# A nanobody against a putative Mycolicibacterium tail protein

The nanobody covers a surface formed mainly by the N-terminal strands and loops of its target, a putative tail protein from Mycolicibacterium sp. Part of this surface offers backbone hydrogen bonds, and part presents hydrophobic side chains. All structures and outcomes described here are computed predictions, and none has been measured.

Target sequence: MMTFKKDPGEKLDYAFDWDDDTQGPYLESGETISASAWVVPSGITEVSASYTDTITKIWLSGGTEGTSYELENTITTSEGRIVVRSFIVVVEER

Starting nanobody: QVQLQESGGGLVQPGGSLRLSCAASGDTSRINLVGWYRQAPGHQRELVAVKANRGIYGYTESVKGRFTISRDNARKMVYLQMNSLKPEDTAVYYCNAENRDYYDDDDDNFDYWGQGTQVTVSS

Predicted starting complex, target first:
Amino acid sequence: MMTFKKDPGEKLDYAFDWDDDTQGPYLESGETISASAWVVPSGITEVSASYTDTITKIWLSGGTEGTSYELENTITTSEGRIVVRSFIVVVEER
Amino acid sequence: QVQLQESGGGLVQPGGSLRLSCAASGDTSRINLVGWYRQAPGHQRELVAVKANRGIYGYTESVKGRFTISRDNARKMVYLQMNSLKPEDTAVYYCNAENRDYYDDDDDNFDYWGQGTQVTVSS
Repeated sequence: MMTFKKDPGEKLDYAFDWDDDTQGPYLESGETISASAWVVPSGITEVSASYTDTITKIWLSGGTEGTSYELENTITTSEGRIVVRSFIVVVEER
Repeated sequence: QVQLQESGGGLVQPGGSLRLSCAASGDTSRINLVGWYRQAPGHQRELVAVKANRGIYGYTESVKGRFTISRDNARKMVYLQMNSLKPEDTAVYYCNAENRDYYDDDDDNFDYWGQGTQVTVSS
């Protein structure tokens, strides 16, 4: 599970490229994202979220120093598939 | 061991572009996260952009839509394309390479830093 560091005072975006071919894409050729949802744990703030045909993005702010937050993104595709990806944000002073 | 060397910094006018390069040498097979940080005089080092395996990436708000991080594993290169540069982008830019896994209790996590390259944006 990928881990990113964040300072409590920063606003950062995090994106999944679901069509990234460096390790094999999650989307088939011509398949697009039709819906996106995020599960954001309490204590860190979702400022906004959006998606394109192949990318999902979330803007996060806040968080408590020394706390880890697991962010979960679930998409529905144009083919009716449900796919889930997660990452961890560790909040610490820089 | 991994060694990182940045290049591509310089003096540029507002609205201009630069492409920073970061050459990695040594055993790069375990790197799963690359990034660019910057530090202006009198400020703490701040994250600019990060890119992990499997298409995960992120940018700090102040560079949104202007900067793009990329990685070429075959050439062992990390890049930062910086467009629409502003005076507040003036800083020393550092390349970072890491191996991180939250659920791994192994102390083999590592991070390496380059020496930095100066970017100056002034009219």

Numbering runs sequentially along each chain, not by an antibody scheme. In the starting model, binder residues 55 to 61, in and just beyond CDR2, pair backbone to backbone with target residues Lys11 to Asp17. CDR1 and CDR2 side chains meet target Met2 and Phe4, while CDR3 lies against the target's N-terminus. Every mutation is in the binder and is judged against the working design, the best so far, which is initially the starting nanobody.

## CDR3 and CDR2 around the target's first strands

Arg100Ile is expected to hurt. Binder Arg100 rests against target Lys5, placing like charges together, yet removing that charge with isoleucine leaves the complex without a reliable model. A short, branched side chain may be a poor substitute for arginine's reach.

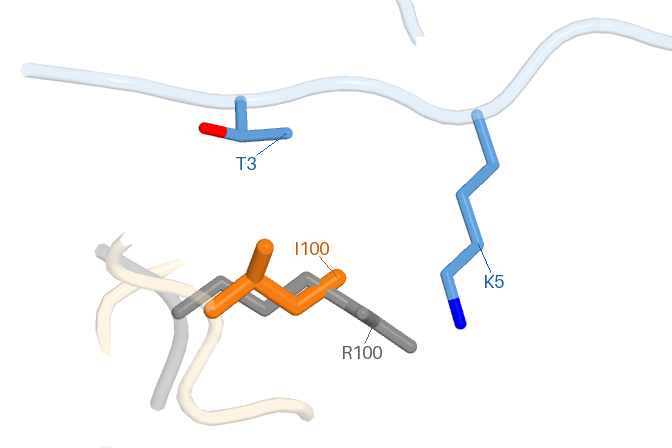
Arg100Ile near target Thr3 and Lys5, with the old side chain gray, the new one orange and target residues blue, as in all close-ups. Dashes in these pictures mark polar contacts in a single prediction; a bond that most other predictions lack is treated as absent in the text.

Ile56Val is also expected to hurt. Binder Ile56 sits among target Met2, Phe4 and Phe16, and with valine the binding mode becomes uncertain. Losing a carbon plausibly leaves this hydrophobic patch underfilled.

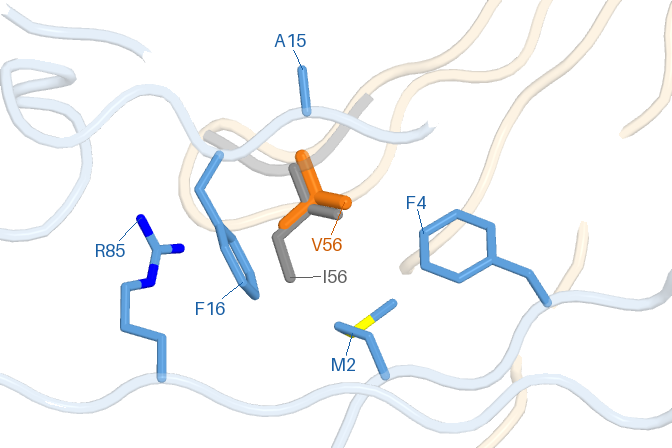
Ile56Val with target Met2, Phe4, Ala15, Phe16 and Arg85.

For Gly55Met + Arg100Ile, the expected effect is harmful. Binder Gly55 forms a backbone hydrogen bond with target Asp17, and the double mutant cannot be placed with confidence. Because Arg100Ile is unfavorable alone, this design says little about methionine at 55.

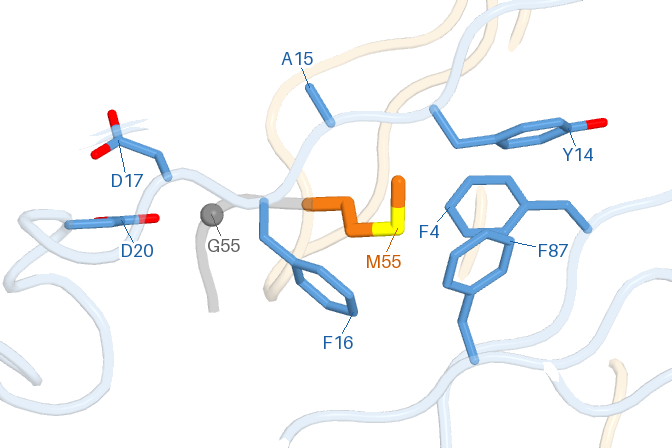
Gly55Met with target Phe4, Tyr14, Ala15, Phe16, Asp17, Asp20 and Phe87.

Ala52Phe should hurt, according to the prediction. The methyl group of binder Ala52 lies against target Met2 and Phe4, whereas phenylalanine yields no dependable arrangement. The ring is probably too large for the space.

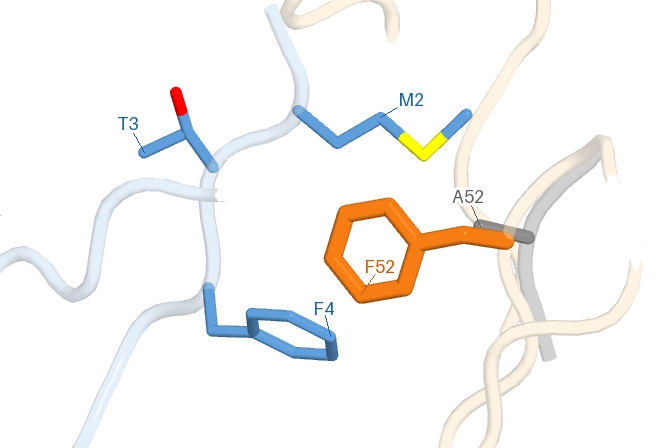
Ala52Phe beside target Met2, Thr3 and Phe4.

Tyr59Val is expected to hurt as well. Binder Tyr59 bonds to target Asp13 through its backbone, which valine could in principle do too, but the mutant's placement is unresolved. The contacts do not explain why.

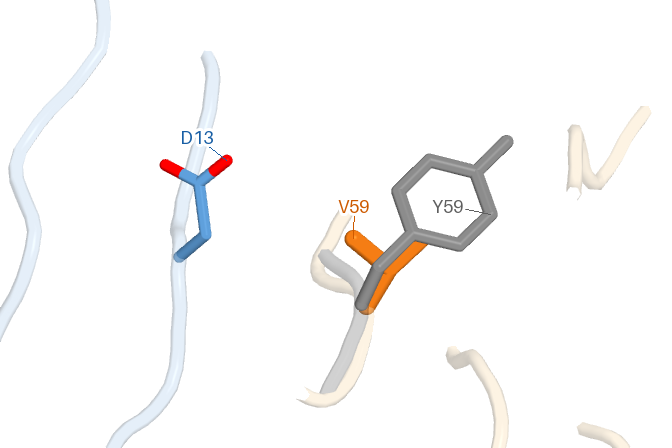
Tyr59Val beside target Asp13.

Asp101Thr likewise comes out as likely to hurt. Binder Asp101 hydrogen-bonds to the backbone of target Met1, and no trustworthy complex emerges with threonine. Its shorter, neutral side chain may hold the target's N-terminus less well.

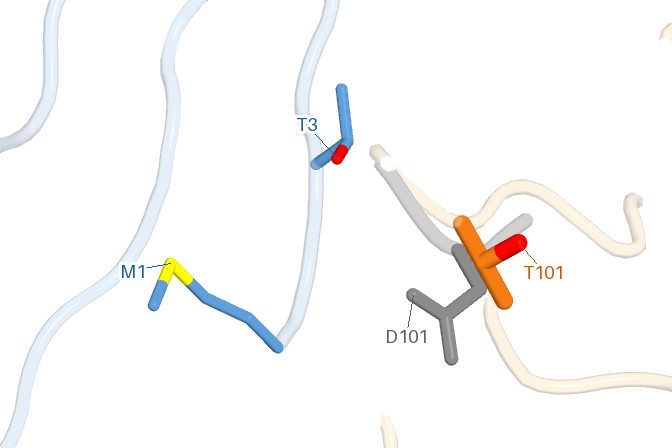
Asp101Thr near target Met1 and Thr3.

## The CDR2 strand and its neighbors

Val50Pro + Gly55Arg is expected to hurt. The pair replaces a binder valine touching target Phe4 and the glycine paired with target Asp17, and the model no longer settles on a binding mode. Proline lacks a backbone NH and could disturb the nanobody's own sheet, although neither mutation is isolated.

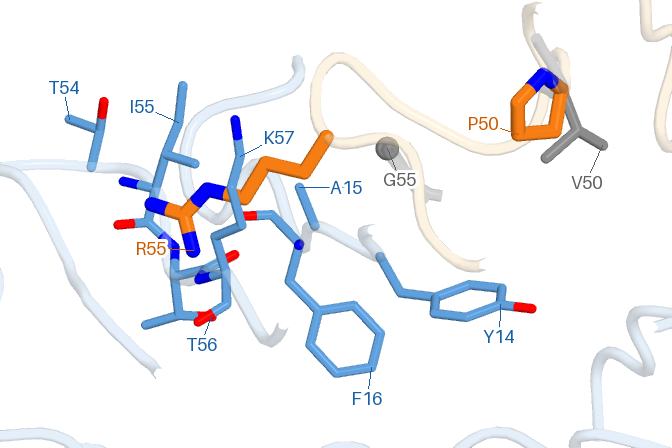
Val50Pro + Gly55Arg laid onto the earlier design's pose, with target Tyr14, Ala15, Phe16 and Thr54 to Lys57.

Harm is also the expectation for Gly55Tyr + Ile56Val + Asp101Phe. This design puts a ring next to target Asp17, shortens the side chain facing target Phe4 and Phe16, and removes the carboxylate that holds target Met1. Its position on the target is uncertain, and Ile56Val may be sufficient explanation.

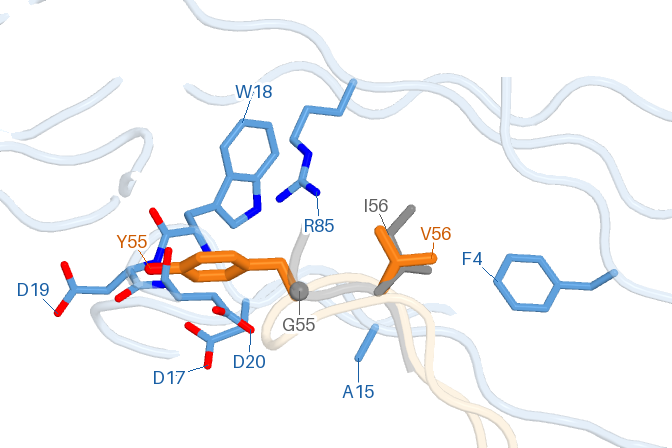
Gly55Tyr + Ile56Val laid onto the earlier design's pose, with target Phe4, Ala15, Asp17 to Asp20 and Arg85.

Arg54Gln + Gly58Val + Arg100Tyr is expected to help greatly, and becomes the working design. Binder Gly58 only grazes target Asp13 and Tyr14, whereas valine, well suited to a strand, nestles against target Phe4, Leu12 and Tyr14. Binder Tyr100 removes the like-charge pairing with target Lys5 and leans on target Thr3, which binder Tyr102 now also touches. Binder Gln54 keeps its backbone bond to target Arg85 but loses arginine's bond to target Tyr26. The added hydrophobic packing is a plausible source of the gain, but no single mutation can be credited.

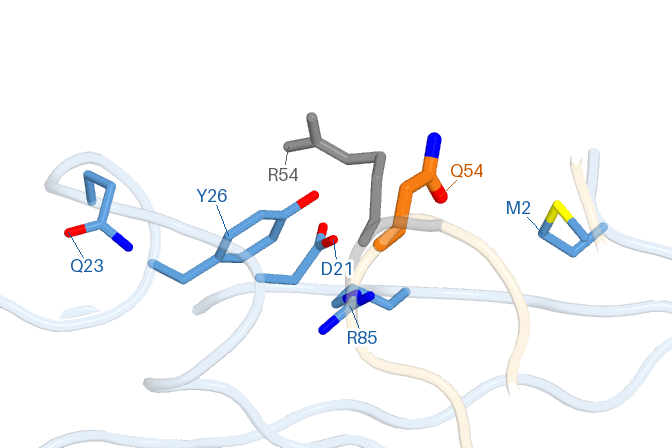
Arg54Gln with target Met2, Asp21, Gln23, Tyr26 and Arg85.

## Contacts near the target's N-terminus and Phe16

Asn53His + Tyr102Thr is expected to hurt considerably. Binder residue 53 is marginal either way, brushing target Met2 before and target Gln23 after. Binder Tyr102, however, covers target Thr3 and Ile88, while threonine scarcely reaches target Met1. Binder Tyr103 also loses hold of target Met1 and Ile88. Loss of this aromatic cover is the likelier cause, though the two mutations are not separated.

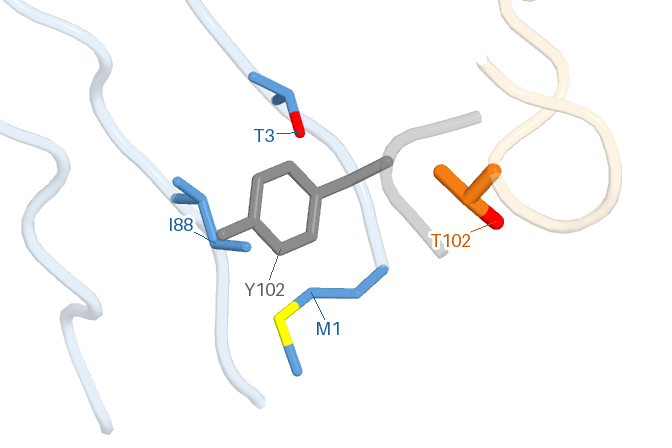
Tyr102Thr with target Met1, Thr3 and Ile88.

A large setback is expected from Gly55Trp, which is predicted to hurt on its own. Where binder Gly55 pairs with target Asp17, tryptophan leaves no convincing complex. Its broad, rigid ring may not fit beside the paired backbones.

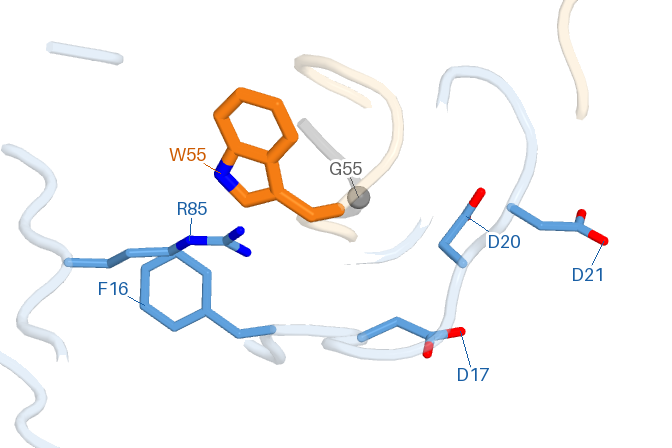
Gly55Trp with target Phe16, Asp17, Asp20, Asp21 and Arg85.

Ile56Met is expected to help and is carried into the working design. Methionine keeps isoleucine's contacts with target Met2, Phe4 and Phe16 and extends to target Phe87, although a salt bridge between binder Glu61 and target Lys11 is lost. Taken with the valine result, this suggests that the aromatic patch rewards a longer, flexible hydrophobic side chain.

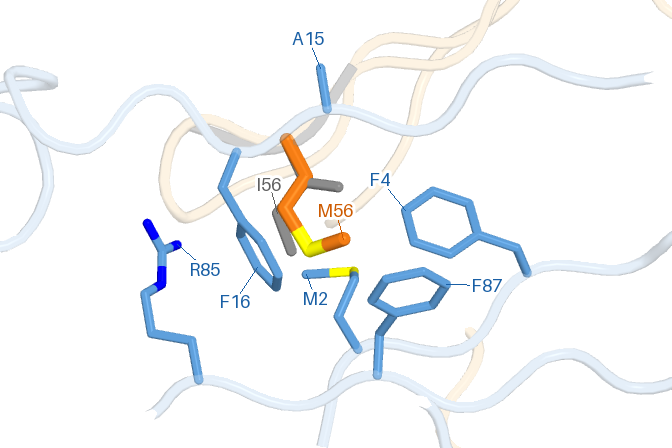
Ile56Met with target Met2, Phe4, Ala15, Phe16, Arg85 and Phe87.

Ala52Asp is expected to hurt badly. Aspartate still touches target Met2 but gives up alanine's contact with target Phe4. Binder Met56 also loses target Met2, and the hydrogen bonds from binder Asp101 and Tyr102 to target Met1 and Thr3 disappear. Since phenylalanine is unfavorable here too, the site appears to need something both small and nonpolar.

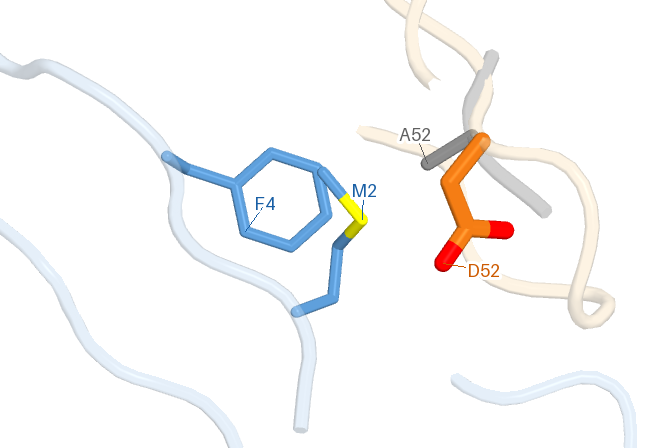
Ala52Asp beside target Met2 and Phe4.

## The CDR2 turn and the target loop after Asp17

Gln54Arg + Gly55Met is expected to help, and the working design takes on both mutations. Binder Met55 preserves the backbone pairing with target Asp17, lies against target Phe16 and Trp18, and adds a backbone hydrogen bond to target Asp20. The restored binder Arg54 rests on target Gln23, in place of glutamine's backbone bond to target Arg85. Elsewhere, binder Glu98 gains a salt bridge to target Lys5, while binder Ala52 loses target Phe4 and binder Asp101 releases target Met1. The earlier poor result with Met55 may therefore reflect the accompanying Ile100 or the different background.

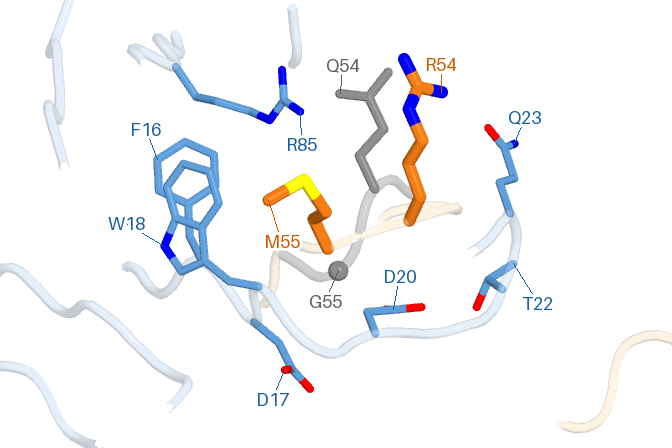
Gln54Arg + Gly55Met with target Phe16, Asp17, Trp18, Asp20, Thr22, Gln23 and Arg85.

Met55Asn is expected to hurt severely. Asparagine keeps the backbone pairing, hydrogen-bonds to the backbone of target Asp17 and Asp20, and touches target Asp21, but it abandons target Phe16 and Trp18. The salt bridge from binder Glu98 to target Lys5 also goes. This single mutation supports a real contribution from methionine, whose hydrophobic contact seems worth more than the added polar bonds.

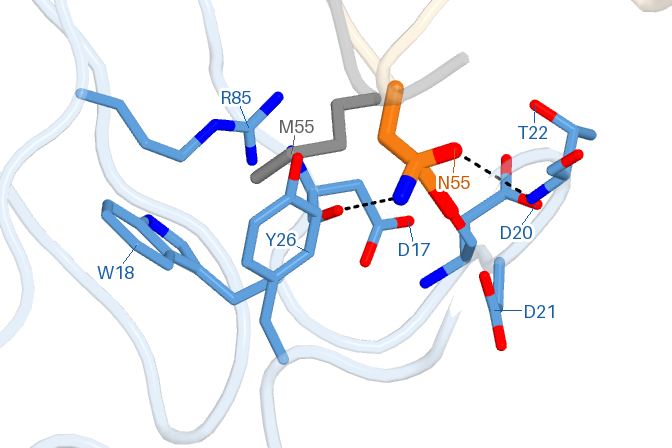
Met55Asn with target Asp17, Trp18, Asp20, Asp21, Thr22, Tyr26 and Arg85.

Met55Arg + Val58Ser + Tyr103Asp is expected to hurt by a wide margin. It puts polar or charged groups where binder Met55 meets target Phe16 and Trp18, binder Val58 meets target Phe4, Leu12 and Tyr14, and binder Tyr103 meets target Ile88. No credible placement remains. Lost hydrophobic packing is a reasonable explanation, but each mutation's share is unknown.

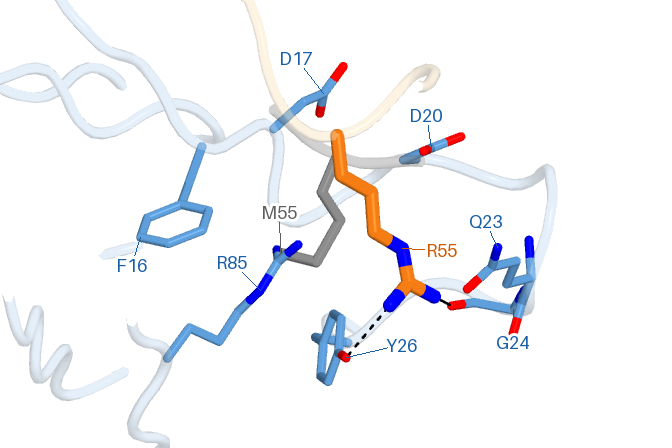
Met55Arg with target Phe16, Asp17, Asp20, Gln23, Gly24, Tyr26 and Arg85.

## The resulting interface

The best design overall carries Gly55Met + Ile56Met + Gly58Val + Arg100Tyr, with position 54 back to arginine. It is predicted to be far better than the starting nanobody, and its interface is modelled with confidence.

Final nanobody: QVQLQESGGGLVQPGGSLRLSCAASGDTSRINLVGWYRQAPGHQRELVAVKANRMMYVYTESVKGRFTISRDNARKMVYLQMNSLKPEDTAVYYCNAENYDYYDDDDDNFDYWGQGTQVTVSS

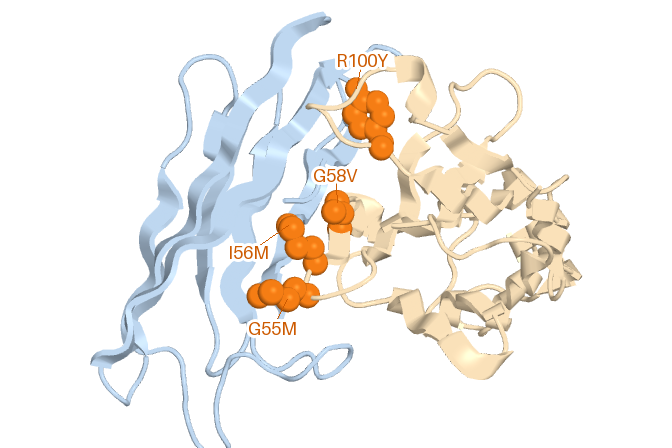
The whole final complex, with the target pale blue, the binder pale orange and side chains that differ from the start as orange spheres.

## What the target wants

The predictions favor a binder strand that pairs through positions 55, 57, 59 and 61 with the backbone of target Asp17, Ala15, Asp13 and Lys11, supported by hydrophobic side chains. Flexible methionines suit position 55, against target Phe16 and Trp18, and position 56, against target Phe4, Phe16 and Phe87. Valine at 58 covers target Phe4, Leu12 and Tyr14, although its effect is seen only in combination. Position 52, beside target Met2, is best left as alanine. In CDR3, the favored design lays tyrosines 100, 102 and 103 across target Thr3, Lys5, Ser68 and Ile88, and Glu98 offers target Lys5 an opposite charge.

The predictions disfavor bulk or charge at 52, tryptophan or asparagine at 55, shortening at 56, valine at 59, isoleucine at 100 and threonine at 101. Combinations that put proline at 50, arginine or tyrosine at 55, or small polar residues at 58, 102 or 103 also fare poorly, though those mutations are not tested alone.